# Binder design against a bacterial PrcB C-terminal domain-containing protein

Target sequence: MEKQYLLVAEQMIFRNNRLTAINIWDQLTAIHSPAKFNFDLAFICGPSWQPGEYDLKFKIKAVTTGEEFEVGAIKVKITSEQSVFNAIASNVNIAMGEESGNVIFIVERDGQEIYSREYPVVYFYKIKQESQEAQEPVEA

Starting minibinder: MKIKATFRFIKQANNDDGSSYYYVYAYDDDGKLLLSYDSETGELTLYKELPEEIKKELEERFGIKFD

The predicted pose of the binder on its target:
Amino acid sequence: MEKQYLLVAEQMIFRNNRLTAINIWDQLTAIHSPAKFNFDLAFICGPSWQPGEYDLKFKIKAVTTGEEFEVGAIKVKITSEQSVFNAIASNVNIAMGEESGNVIFIVERDGQEIYSREYPVVYFYKIKQESQEAQEPVEA
Amino acid sequence: MKIKATFRFIKQANNDDGSSYYYVYAYDDDGKLLLSYDSETGELTLYKELPEEIKKELEERFGIKFD
């Protein structure tokens, strides 16, 4: 059985043959929209991938607009069914507005989607701006 | 939505004897390969000059030495 999953964090470190994820996210949060998000990704795989060479492609999709962007690609060589691996993307930057909605992280293997996960995108500024807009009609 | 990323990929595999090895690939903002590193052979290939901040990040985060 193939096992894989993706983590989003402020930082991924791979030292001493170990992966450390610092401040793992369960959503993308910003004070206001539009916003920039900076993070690292780890795609954690194995065992039980068959030996061979595979082309992995990492994509991010905006849920509301359907816009899809390739974050990057890597060729992976698996030499044994017992192989495990981590694919890490560091210093990923996304510029987003409210019109994009949530984001979906997608991993393709040889052109076939093998993983996807949706992350909420949350803006605190909407709460403050709604309060300010409710006060503005009073000035008339 | 706009996306810009600098990628660093590490492959880790277990040998049959329980040992492991890894590869590191780093790319620039245009998606061009900057380096590859094979921990099994110790071979480091540089395809372009690396900015010092990238070298430091790779050293701190991934333990790669450029000496």

All structures and outcomes here are predictions from a structural model and have not been verified by measurement.

## The binder's helix and N-terminal segment

The first variant changes binder Arg8 to Lys and Arg61 to Lys, and predicted binding is stronger. Lys61, in the helix, keeps arginine's salt bridge with target Asp40 and backbone hydrogen bond with target Phe14, while adding contacts with the target's Ile13 and Ser90. Lys8, in the first strand, trades a hydrogen bond with that serine for packing on target Gly72. Either could be responsible, and both enter the reference, the best design so far.

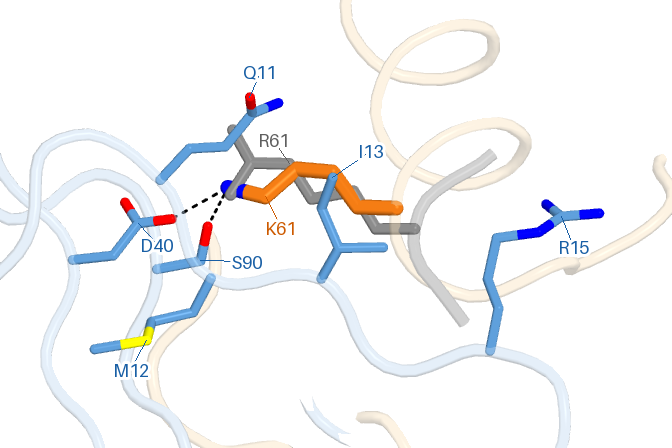
Arg61 to Lys near target Ile13, Asp40 and Ser90, with the old side chain gray, the new one orange and target residues blue. Dashes in these pictures mark polar contacts in a single prediction; the text counts only contacts that most of the models share.

Changing Met1 to Trp and Lys4 to Asn in the binder's N-terminal loop is predicted to be harmless but no help. Tryptophan keeps methionine's packing on the target's Phe69 and Met96 and reaches Ser100 and Val103, but gives up Ile60. Asn4 adds a hydrogen bond to target Asn93. The exchanges may cancel, and the reference stands.

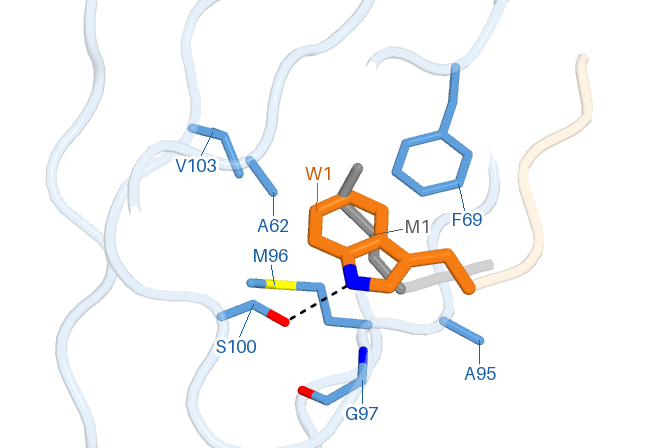
Met1 to Trp beside target Phe69, Met96, Ser100 and Val103.

Phe7 to Lys with Asn14 to Met, both in the first strand, is predicted to diminish binding. Phenylalanine's backbone bond and packing with target Ser90 give way to lysine's contacts with target Val71, a nonpolar neighbor that probably suits a charge poorly. Met14 gains a backbone bond with target Val84, but the pair is dropped.

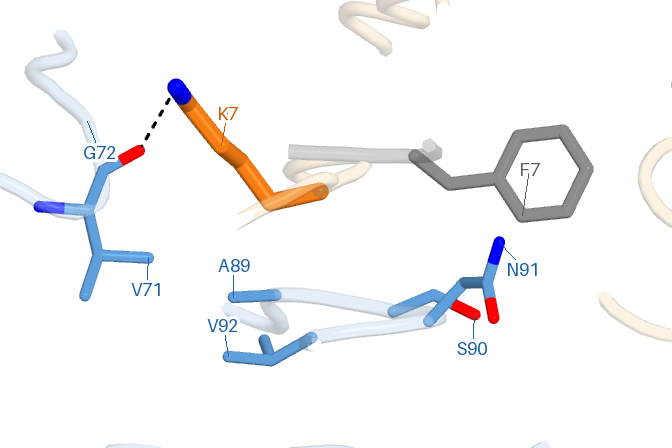
Phe7 to Lys near target Val71, Gly72 and Ser90.

Predicted binding is weaker with Lys2 to Thr and Lys61 to Gln. The model cannot place this binder reliably, so its contacts are unknown. Neutral glutamine cannot replace the salt bridge from Lys61 to target Asp40, which is one plausible cause.

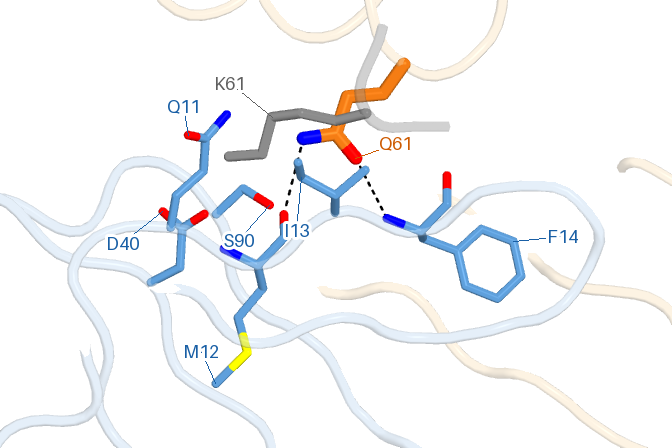
Lys61 to Gln near target Gln11, Ile13 and Asp40.

## The first strand and its neighbors

Lys11 to Glu together with Asn14 to Leu is predicted to boost binding. Lysine only grazed target Asn86, whereas glutamate, in a shifted pose, packs on target Ile78 and accepts hydrogen bonds from the loop residues Thr79 and Ser83. Their hydroxyls suit a carboxylate. Leu14 makes no lasting contact, so Glu11 is the likelier contributor, though it is not tested alone. Both are carried forward.

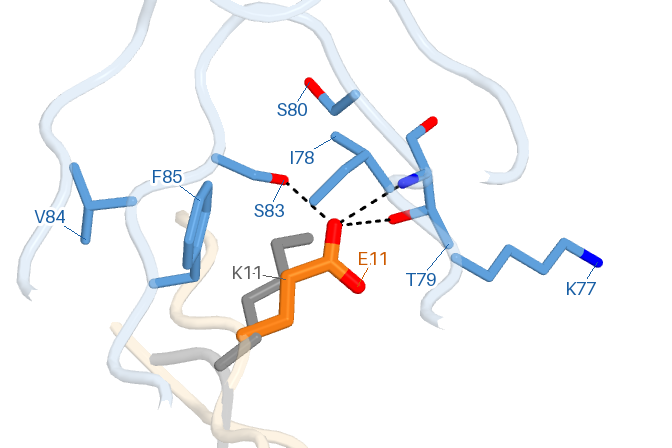
Lys11 to Glu near target Ile78, Thr79 and Ser83, with the old binder laid onto the new pose.

Thr6 to Pro with Tyr27 to Phe is predicted to be harmful. Proline, which has no amide hydrogen, loses threonine's backbone bond with target Ser90. In the binder's second strand, Phe27 lacks tyrosine's hydroxyl and keeps neither the hydrogen bond to the backbone of target Lys75 nor the packing on target Ile74. Either loss could matter.

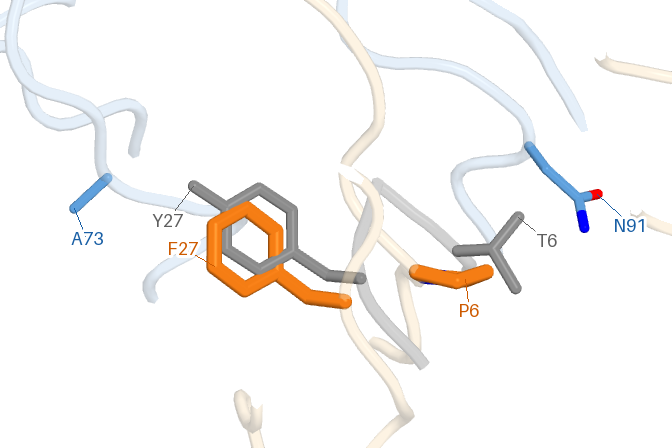
Thr6 to Pro and Tyr27 to Phe with target Ala73 and Asn91, the old binder laid onto the new pose.

With Phe7 to Ile and Lys8 to Tyr, predicted binding is stronger. Ile7 covers most of the same nonpolar target patch, Phe58, Gly72, Ile74 and Ala89. Tyr8 keeps the backbone bond with target Ile88 and packs on target Ser90, where lysine made a hydrogen bond. Binder Met1 and Ile3 also gain backbone bonds with target Glu70. Both new residues favor strands, which may steady the pairing, and they join the reference.

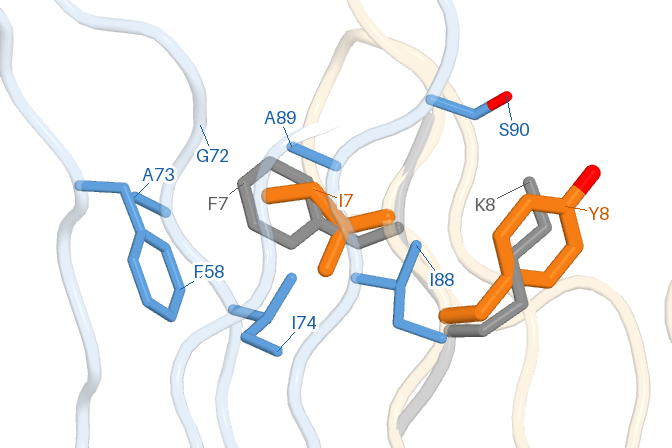
Phe7 to Ile and Lys8 to Tyr near target Phe58, Ile74, Ile88 and Ser90.

## Around the target's Phe14 and its strand edges

Tyr22 to Leu in the second strand, with Glu57 to Arg in the helix, is predicted to diminish binding sharply. Leu22 still touches target Phe14 but no longer Asn17. Arg57 removes a like charge near target Asp40, yet forms no salt bridge and loses the hydrogen bond to target Ser90. The pose shifts, and the lost contacts apparently outweigh any relief from repulsion.

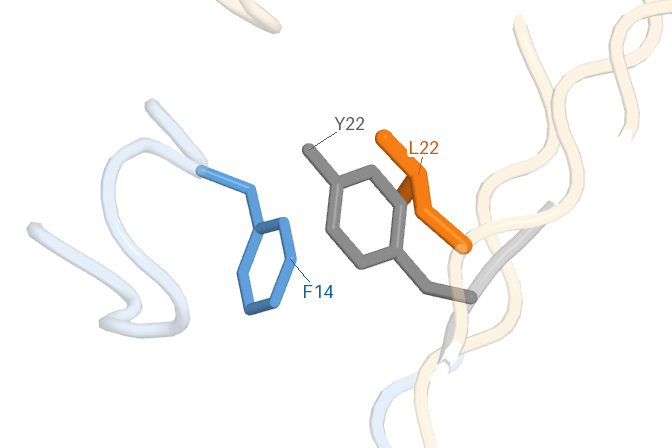
Tyr22 to Leu beside target Phe14, with the old binder laid onto the new pose.

Predicted binding is much weaker after Ile3 to Phe and Ile10 to Gln. Ile3 lay against the target's Phe69, Val71 and Ile94, but the bulkier ring finds no stable contact. Gln10 loses isoleucine's packing on target Phe14 and Ile88 and its backbone bond with Asn86. Two hydrophobic anchors thus disappear together.

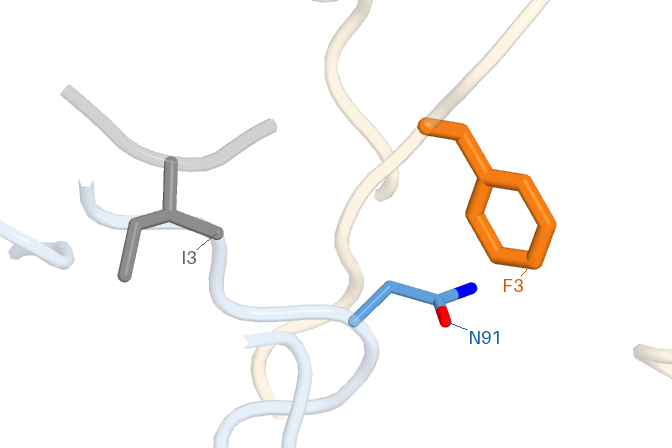
Ile3 to Phe with target Asn91, the old binder laid onto the new pose.

Lys2 to His, again with Ile10 to Gln, is also predicted to be very harmful. His2 packs on target Phe69 rather than Glu70. This time Gln10 keeps target Phe14 and hydrogen-bonds to Asn17 and Asn86, but still loses Ile88. Large setbacks with different partner substitutions suggest that polar bonds cannot replace isoleucine's packing here.

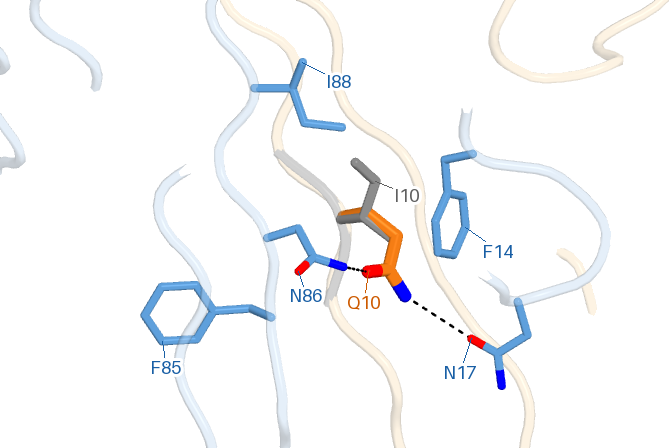
Ile10 to Gln among target Phe14, Asn17, Asn86 and Ile88.

## The target's Thr79 loop and Asp40

Glu11 to Asp with Glu60 to Pro leaves predicted binding about the same. The shorter aspartate keeps a hydrogen bond to target Ser83 but no longer reaches Ile78 or Thr79. Pro60, in the helix, loses a backbone hydrogen bond to target Arg15. Those contacts seem dispensable in this combination, and the reference is unchanged.

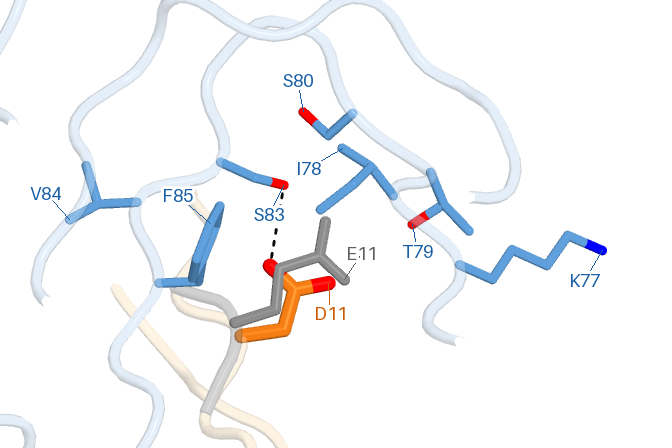
Glu11 to Asp near target Ile78, Thr79 and Ser83.

Thr6 to Ile with Lys61 to Asp is predicted to diminish binding greatly. Ile6 preserves the backbone bond with target Ser90. Asp61 hydrogen-bonds to target Gln11 but loses the salt bridge and brings a negative charge toward target Asp40. That reversal is the likely cause, consistent with the earlier glutamine variant.

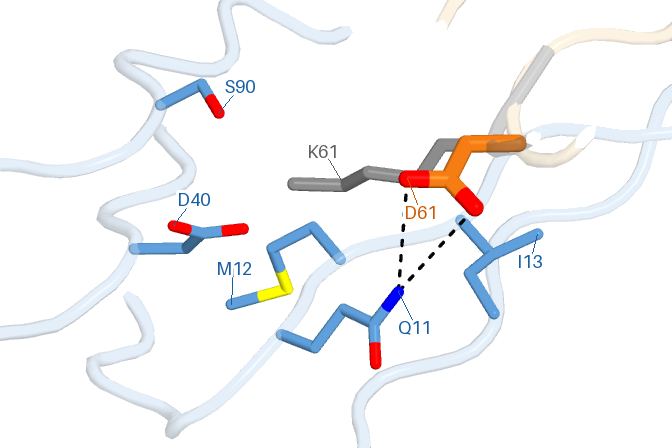
Lys61 to Asp near target Gln11, Ile13 and Asp40.

For Ile10 to Leu and Glu11 to Asn, predicted binding is far weaker. The pose shifts, and both residues merely brush the target, giving up the packing on its Phe14 and Ile88 and the hydrogen bonds to its Thr79 loop. Leucine is hydrophobic too, so isoleucine's branching may matter, although Asn11 could equally be at fault.

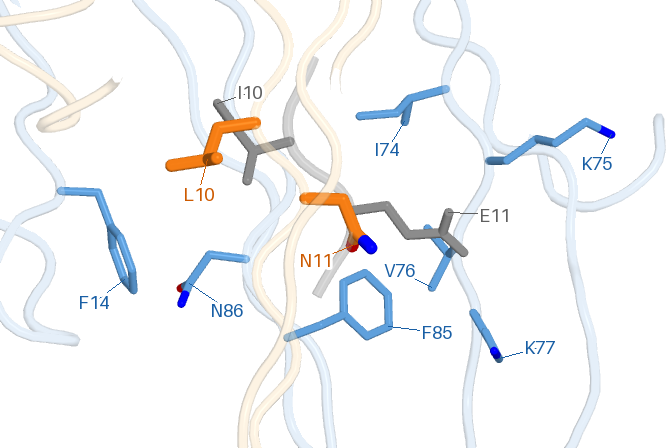
Ile10 to Leu and Glu11 to Asn near target Phe14, Ile74 and Asn86, with the old binder laid onto the new pose.

## Along the first strand and N-terminal loop

Combining Tyr8 to Ile with Glu11 to Asp is predicted to be harmful. In a shifted pose, Ile8 loses its backbone bond with target Ile88 and lies on Gly72 and Ile74, while Asp11 leaves the target's loop for Phe14 and Asn86. Since aspartate was tolerated earlier, Ile8 or the combination may disturb the strand's alignment.

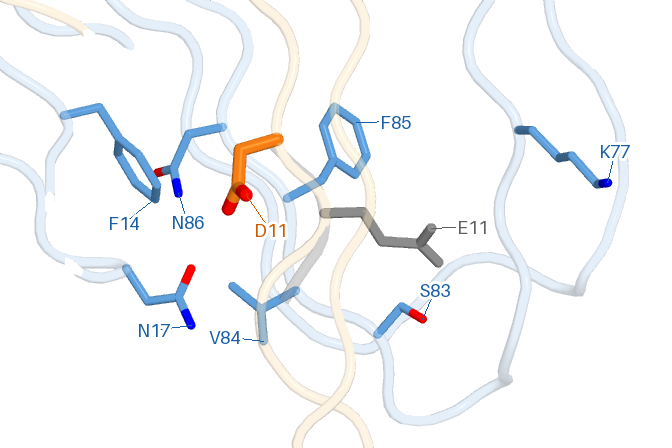
Glu11 to Asp near target Phe14, Ser83 and Asn86.

Ala5 to Lys with Glu11 to Asp makes predicted binding much weaker. Alanine hardly touched the target; lysine presses on its Val71. Asp11 retains only glancing contacts, and the binder's backbone bonds with target Glu70 vanish. A long, charged side chain at position 5 may crowd the strand, though its effect is not isolated.

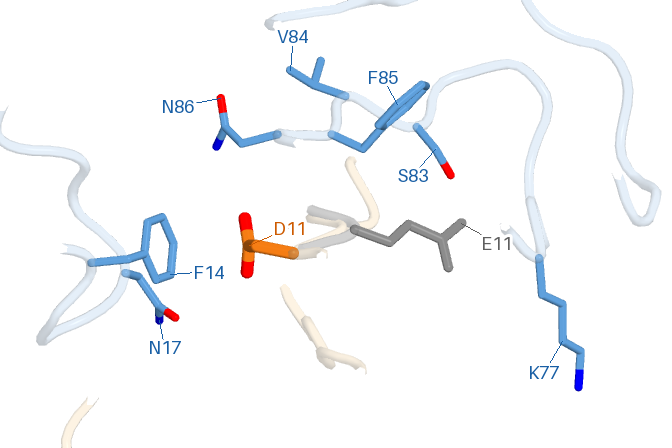
Glu11 to Asp near target Val84, Phe85 and Asn86.

Lys2 to Leu with Tyr27 to Asp is predicted to diminish binding. Asp27 keeps tyrosine's contacts with target Ile74 and Lys75. Leu2 leaves target Glu70 for Phe69, Val71 and Ile94, the patch used by binder Ile3, which loses Phe69 and its backbone bond with Glu70. The leucine may simply displace an existing anchor.

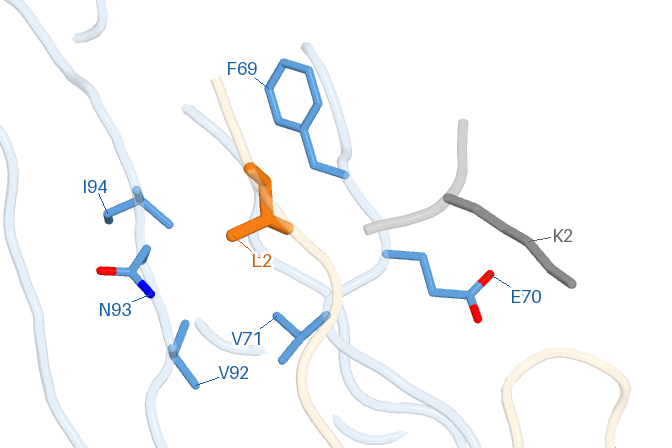
Lys2 to Leu near target Phe69, Val71 and Ile94, with the old binder laid onto the new pose.

## What the predictions favor

The best design carries Ile7, Tyr8, Glu11, Leu14 and Lys61. Its interface is modelled confidently, and its predicted binding is far stronger than that of the start.

Final sequence: MKIKATIYFIEQALNDDGSSYYYVYAYDDDGKLLLSYDSETGELTLYKELPEEIKKELEEKFGIKFD

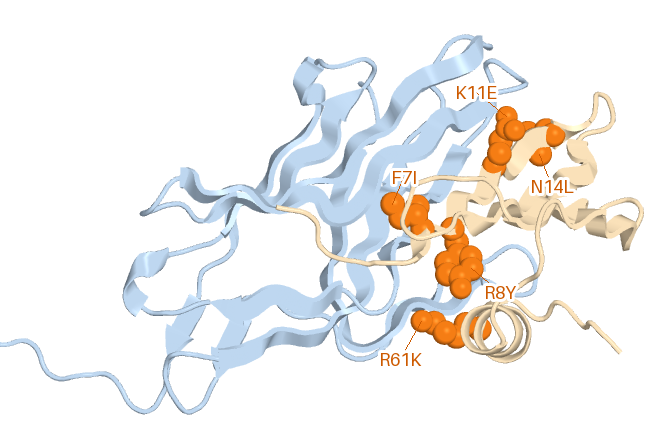
The final complex, with the target pale blue, the binder pale orange and side chains that differ from the start as orange spheres.

The predictions favor a binder strand whose positions 6, 8, 10 and 12 pair with the backbone of the target's Ser90, Ile88, Asn86 and Val84. Hydrophobic binder side chains fill in around it: Ile3 against target Phe69 and Val71, Ile7 and Phe9 against target Ile74, and Ile10, Tyr22 and Phe62 around target Phe14. Binder position 8 suits tyrosine, position 11 an acid, preferably glutamate, facing the target's Thr79 loop, and position 61 a lysine facing target Asp40.

Because every substitution comes in a pair, the cautions are inferences. The predictions argue against proline at binder position 6, lysine at 5 or 7, phenylalanine at 3, glutamine or leucine at 10, and losing the positive charge at 61. Extra N-terminal contacts bring no predicted gain when they only displace existing ones.